Shaping a nanobody against a HicA family toxin

The target is a type II toxin-antitoxin system HicA family toxin from Bacteroidota, or possibly one domain of it: MPIKYSQAILDKMIKLLNEAGYELRFEKGNFNSGFCILEHKKVVVVNRFLDLEGRINTLSDIIPLLKIDPNMLSVESKKLYELALKEV

The starting binder is a nanobody (VHH): DVQLVESGGGLVQAGGSLRLSCAASGFTLSKLIMYWGRQAPGKGREWVSGISQHDGSGLYASSVKGRFTISRDNAKNTLYLQMNNLKPEDTALYYCARRDVVSVLKLSDYWGQGTQVTVSS

Predicted complex (target, then binder):
Amino acid sequence: MPIKYSQAILDKMIKLLNEAGYELRFEKGNFNSGFCILEHKKVVVVNRFLDLEGRINTLSDIIPLLKIDPNMLSVESKKLYELALKEV
Amino acid sequence: DVQLVESGGGLVQAGGSLRLSCAASGFTLSKLIMYWGRQAPGKGREWVSGISQHDGSGLYASSVKGRFTISRDNAKNTLYLQMNNLKPEDTALYYCARRDVVSVLKLSDYWGQGTQVTVSS
Repeated sequence: MPIKYSQAILDKMIKLLNEAGYELRFEKGNFNSGFCILEHKKVVVVNRFLDLEGRINTLSDIIPLLKIDPNMLSVESKKLYELALKEV
Repeated sequence: DVQLVESGGGLVQAGGSLRLSCAASGFTLSKLIMYWGRQAPGKGREWVSGISQHDGSGLYASSVKGRFTISRDNAKNTLYLQMNNLKPEDTALYYCARRDVVSVLKLSDYWGQGTQVTVSS
């Protein structure tokens, strides 16, 4: 099965992003999904009003698009990264 | 036999608009990680916009949010980037990319040749 919708999975995705040097922010806005700031700022912005499933779906879309050095990731985060890349 | 062909670039004055196209052949672009990127002279490649695999909505870098709109026509196997209110700092070679995942240590992107966008002040 692909990634399941749970708070534990969301927390692990956030940890993965932090390990990769990204800051995650939840902001108000008129958008259905998040947007990210790549490269020089390393900030990922997600719509504050998304529910758990929406947040996980948004991060699942964003993580494969980021330039992440897998050597920066812990073993657990590397496994999650591999899973997120396979869900394409 | 895999090809990505970008078009629609050109010279435009600040505040103007352009629509870029990326025609894909040899694969179905809706089933893969696809995005628009750009490279300004003497700078690294910058991610610009991608499409959500879950609902087809657009994802954007903050520098282009509200000005650029990504879209996809699955029947034509074509990705688009509508660029409005262009600024001189948008000047770059724009390319569409397919991210191939072999393993977490072997991500490779396949790019088209790109289409030049030049925004004069």

The site combines helical target residues, including D61, I62, P64, L65, Y81 and L85, with a strand carrying F35, C36 and I37 and loops carrying S33, E87 and V88. Numbering is sequential along each chain and follows no antibody scheme. Every structure and outcome here reflects a computer prediction of the interface, with nothing measured in a laboratory. Each round makes one mutation in the incumbent, the best binder so far.

1. What does S to N at position 57, in CDR2, do to the starting design? It is computed to be unfavorable. Neither version can be placed reliably on the target, so there are no contacts to explain the difference. The starting design remains the incumbent.

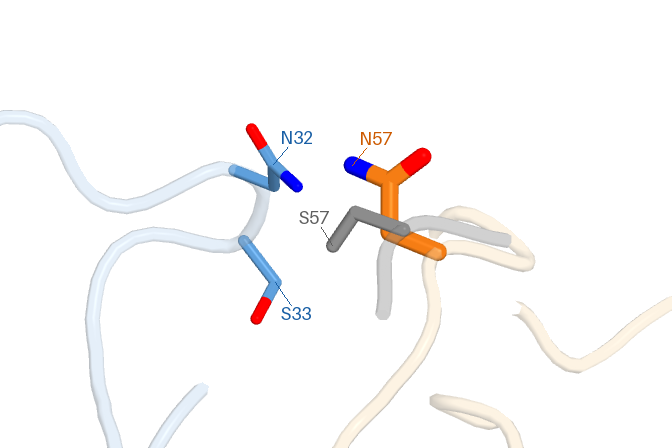
S to N at position 57 is shown with the old side chain in gray, the new one in orange, and target N32 and S33 in blue. Each close-up shows one of several predicted models, with close polar atoms joined by dashes; the text follows the consensus of the predictions, so the two can differ.

2. How does Q to R at position 53, also in CDR2, fare? This mutation is computed to be favorable and is carried forward. With glutamine the binder has no dependable placement, whereas the arginine hydrogen-bonds to the backbone of target A84 and E87 and rests against E87. Its long, positive side chain, rich in hydrogen-bond donors, plausibly anchors the loop at this acidic end of the target.

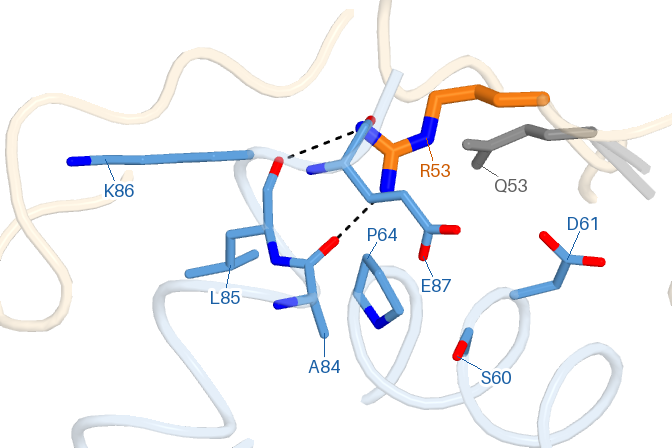
Q to R at position 53 appears with target residues including D61, A84 and E87.

3. What follows from L to A at position 59, in CDR2? The result is computed to be unfavorable, so leucine stays. Binder L59 lies against target F35, D61 and I62, while the alanine variant has no clear docking arrangement. A methyl group is probably too small to cover this largely hydrophobic patch.

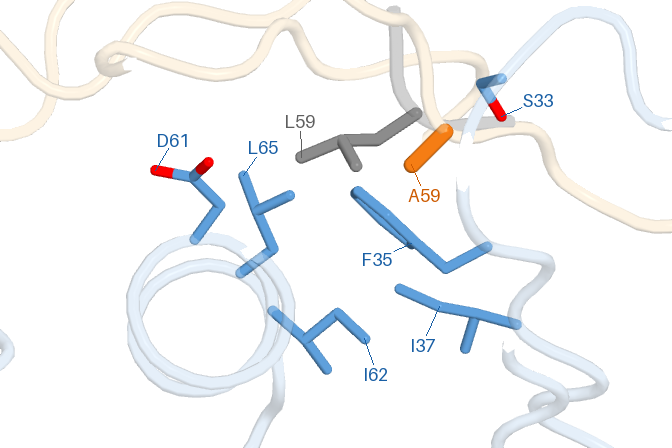
L to A at position 59 is drawn with target residues including F35, D61 and I62.

4. And L to N at position 59? It too is computed to be unfavorable, and the incumbent stands. Leucine's contacts with target F35, D61 and I62 give way to an uncertain placement. Asparagine is close to leucine in size but polar, which suggests that the patch needs nonpolar surface as well as bulk.

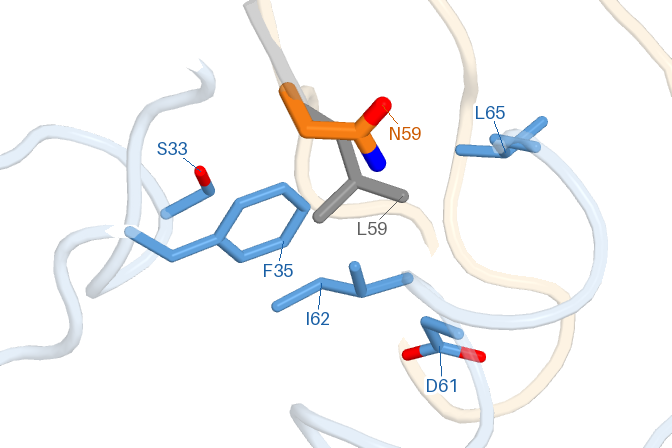
L to N at position 59 is seen with target residues including F35, I62 and L65.

5. What about L to Y at position 59? The effect is computed to be roughly neutral, and the incumbent keeps leucine. Tyrosine still touches target D61 and I62, trades F35 for S33, and adds a hydrogen bond to D61. In this design, the new polar contact may about balance the lost hydrophobic one.

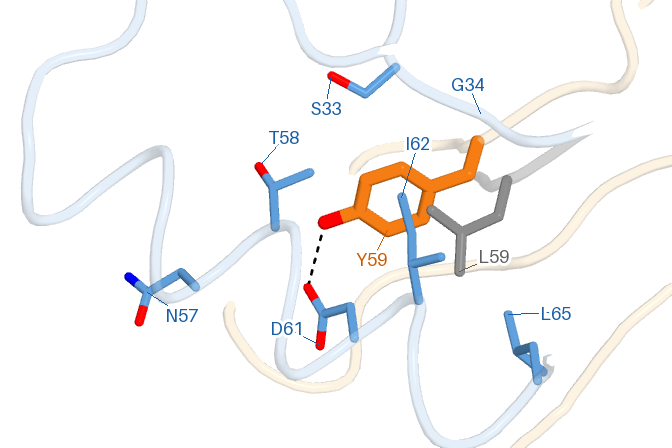
L to Y at position 59 is shown with target residues including S33, D61 and I62.

6. How does the binder respond to S to K at position 52, in CDR2? The mutation is computed to be strongly unfavorable and is dropped. The serine sits against target D61 and hydrogen-bonds to it, but with lysine no reliable complex emerges. Although a positive charge looks like a natural partner for aspartate, this long side chain may be unable to fit without burying its charge.

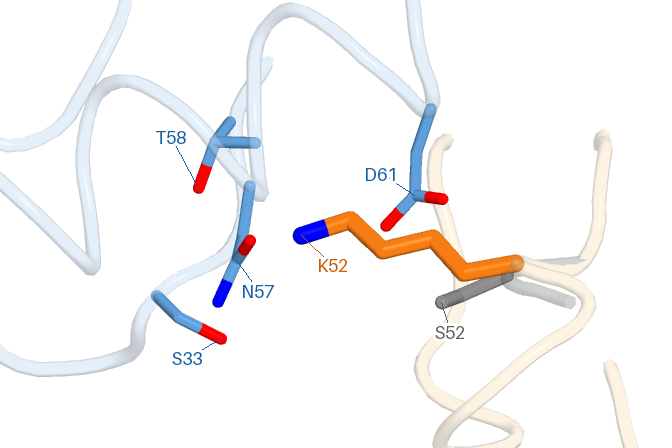
S to K at position 52 is laid onto the earlier design's pose, with target S33, N57, T58 and D61.

7. What happens with R to K at position 99, in CDR3? This exchange is computed to be strongly unfavorable, and arginine is retained. Binder R99 hydrogen-bonds to the backbone of target P64, whereas the lysine variant cannot be placed with confidence. Since both are positive, arginine's reach and flat, hydrogen-bonding head seem to matter beyond charge alone.

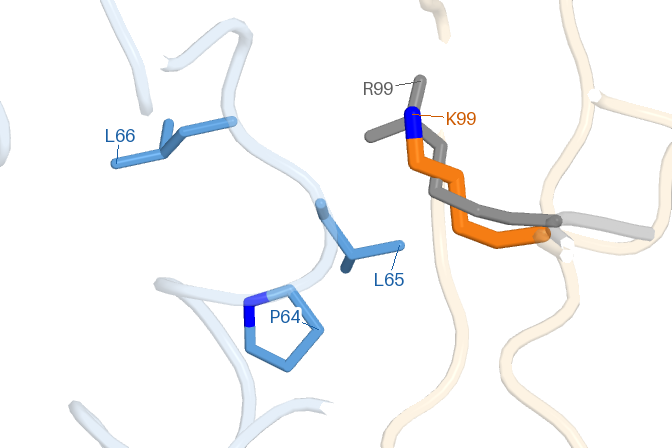
R to K at position 99 is overlaid on the earlier design's pose, with target P64, L65 and L66.

8. Where does S to L at position 52 lead? It is computed to be favorable, and this variant becomes the incumbent. Serine's hydrogen bond to target D61 goes, but leucine spreads across target T58, D61 and I62. Nearby, binder R53 gains a salt bridge to target D61 and contact with V88, and the backbone of binder H54 hydrogen-bonds to D61. Binder H54 lets go of target E87, and binder Y35 loses its packing against target L65. An uncharged, branched side chain appears to fill this spot as neither serine nor lysine can, leaving its neighbors to satisfy the aspartate.

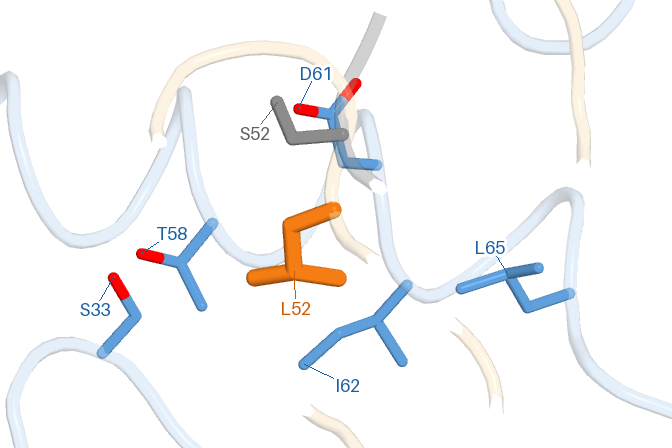
S to L at position 52 appears with target residues including T58, D61 and I62.

9. What comes of R to L at position 99? The outcome is computed to be unfavorable, so the incumbent is unchanged. Arginine now hydrogen-bonds to the backbone of target P64 and L66, while leucine merely leans on P64. Binder I33 also loses target L85. There are gains, with binder Y35 hydrogen-bonding to target K67, binder D109 forming a salt bridge to that lysine, and binder L105 meeting target K78, but they apparently fail to cover the losses.

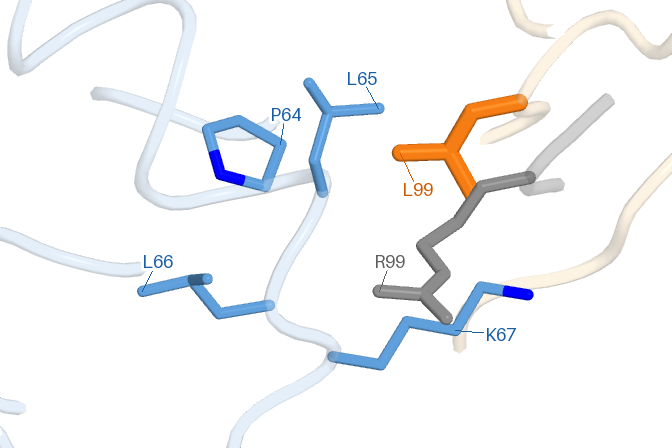
R to L at position 99 is drawn with target P64, L65, L66 and K67.

10. How does I to D at position 33, in CDR1, turn out? It is computed to be highly unfavorable, and isoleucine stays. Binder I33 nestles against target P64, L65 and L85, and with aspartate the placement becomes unreliable. The likely cost is stripping water from a charged group on a nonpolar surface that offers it no partner.

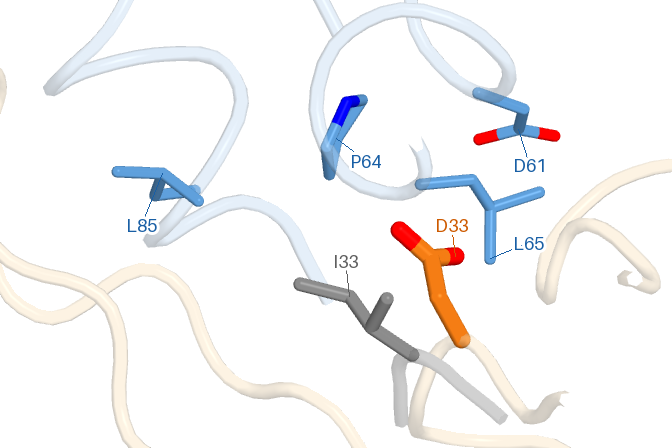
I to D at position 33 is laid onto the earlier design's pose, with target D61, P64, L65 and L85.

11. What is the effect of R to V at position 99? Valine is computed to be strongly unfavorable and is not kept. Arginine's hydrogen bonds to the backbone of target P64 and L66 give way to a poorly defined complex. Valine is short and its side chain cannot donate a hydrogen bond. Together with lysine and leucine, it points to a need for arginine's particular length and bonding geometry.

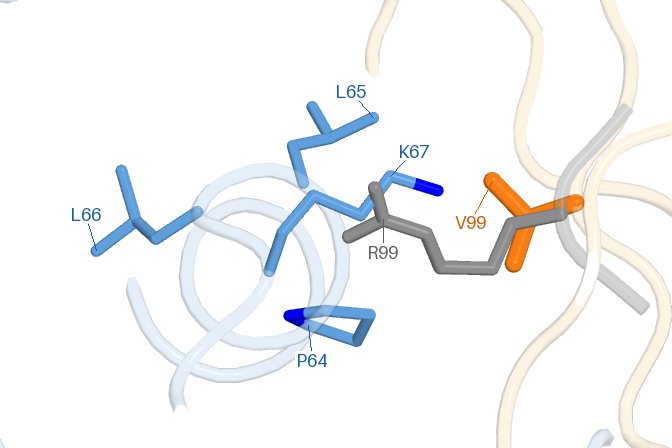
R to V at position 99 is shown with target P64, L65, L66 and K67.

12. What does V to A at position 101, in CDR3, bring? The mutation is computed to be favorable and joins the incumbent. Both side chains touch target L85, and elsewhere binder K31 gains contact with target E87. The smaller residue may let the binder settle more comfortably, though the local contact does not itself explain the gain.

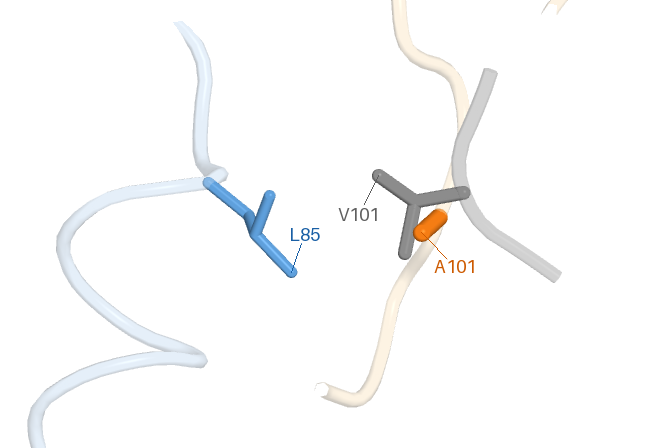
V to A at position 101 is seen with target L85.

13. How does L to F at position 59 compare with the incumbent? It is computed to be unfavorable by a wide margin, and leucine remains. Leucine by now rests on target F35, C36 and L65, and phenylalanine swaps C36 for I37. Binder S103 gains target E82, but binder K31 loses a backbone-to-backbone hydrogen bond with target V88, and binder I33 loses target L85. The larger, rigid ring may shift the binder enough to disturb distant contacts.

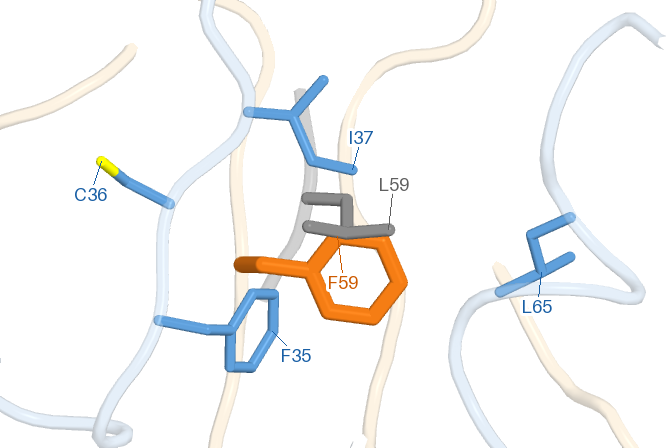
L to F at position 59 appears with target F35, C36, I37 and L65.

14. What does L to Y at position 59 do in the present incumbent? This time it is computed to be strongly unfavorable and is set aside. Tyrosine keeps target L65 and reaches I37 but leaves F35 and C36. Although binder L52 picks up target F35, binder I33 loses target L65, binder R53 stops packing against target D61, and binder D55 loses a hydrogen bond to target S33. The same mutation is about neutral in round 5, before positions 52 and 101 change, so room for a ring seems to depend on the surrounding design.

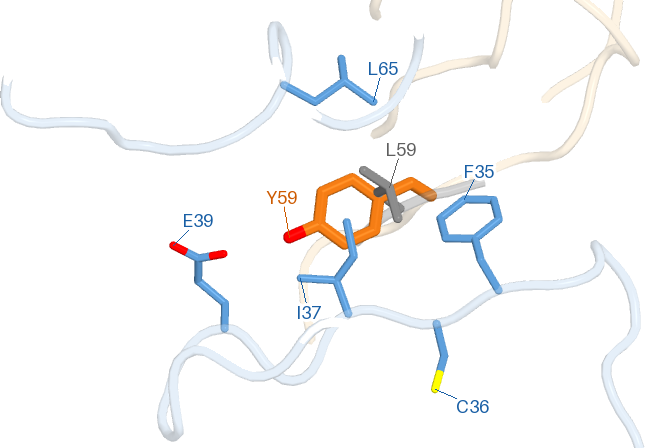
L to Y at position 59 is drawn with target residues including F35, C36, I37 and L65.

15. What about V to W at position 104, in CDR3? Tryptophan is computed to be highly unfavorable, so valine stays. Valine touches target P70 and Y81, and tryptophan keeps both while adding K78 and E82. Binder L59 also gains target I37, and binder K65 gains target C36. These contacts do not explain the result, and they show that a variant can touch more of the target yet rank lower.

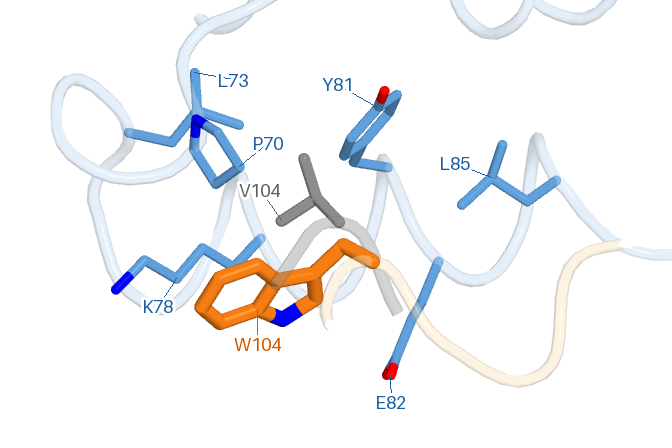
V to W at position 104 is shown with target residues including P70, K78, Y81 and E82.

16. How does Y to Q at position 35, in CDR1, fare? It is computed to be favorable and is carried forward. Either side chain only grazes target L65. Elsewhere, binder L59 moves from target C36 to I37, and binder R53 loses its packing against target D61. The contacts offer no clear reason for the improvement, which may be indirect.

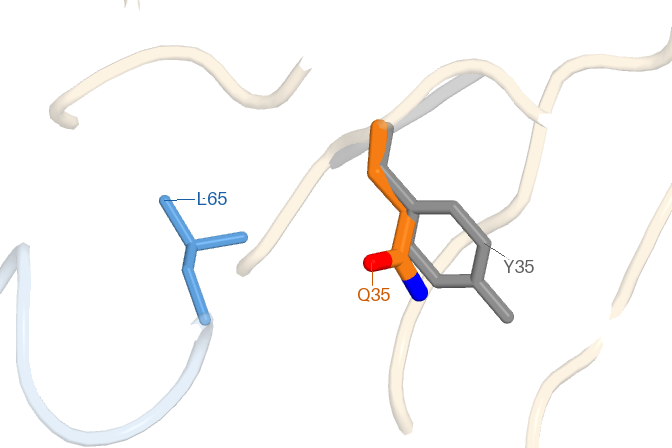
Y to Q at position 35 appears with target L65.

The best design overall is the incumbent after round 16: DVQLVESGGGLVQAGGSLRLSCAASGFTLSKLIMQWGRQAPGKGREWVSGILRHDGSGLYASSVKGRFTISRDNAKNTLYLQMNNLKPEDTALYYCARRDAVSVLKLSDYWGQGTQVTVSS

It carries Y to Q at position 35, S to L at position 52, Q to R at position 53 and V to A at position 101. It is computed to be far more favorable than the start, with moderate confidence in the predicted interface.

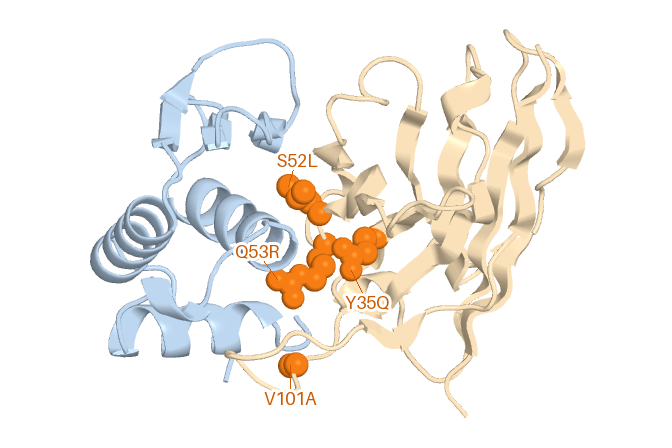
The whole final complex shows the target in pale blue, the binder in pale orange, and the side chains that differ from the start as orange spheres.

What, then, does this target want from a binder? The predictions favor a CDR2 that surrounds target D61 with polar partners and covers the adjoining hydrophobic surface with leucines. In the final model, binder R53 forms a salt bridge with target D61 and hydrogen-bonds to the backbone of target S60, A84 and K86. Binder H54 hydrogen-bonds to target N57 and D61, and binder S57 to target S33. Binder L52 covers target D61 and I62, while binder L59 spans target F35, I37, I62 and L65.

In the other loops, the predictions favor a nonpolar I33 against target P64 and L65, and an arginine at binder position 99 to reach the backbone of target P64. They also prefer a small A101 beside target L85, a compact V104 against target K78 and Y81, and glutamine over tyrosine at binder position 35. They argue against aspartate at binder position 33, lysine at 52, tryptophan at 104, and lysine, leucine or valine at 99. At position 59, alanine and asparagine are computed to be unfavorable, and an aromatic ring is at best neutral and, in the later design, strongly unfavorable.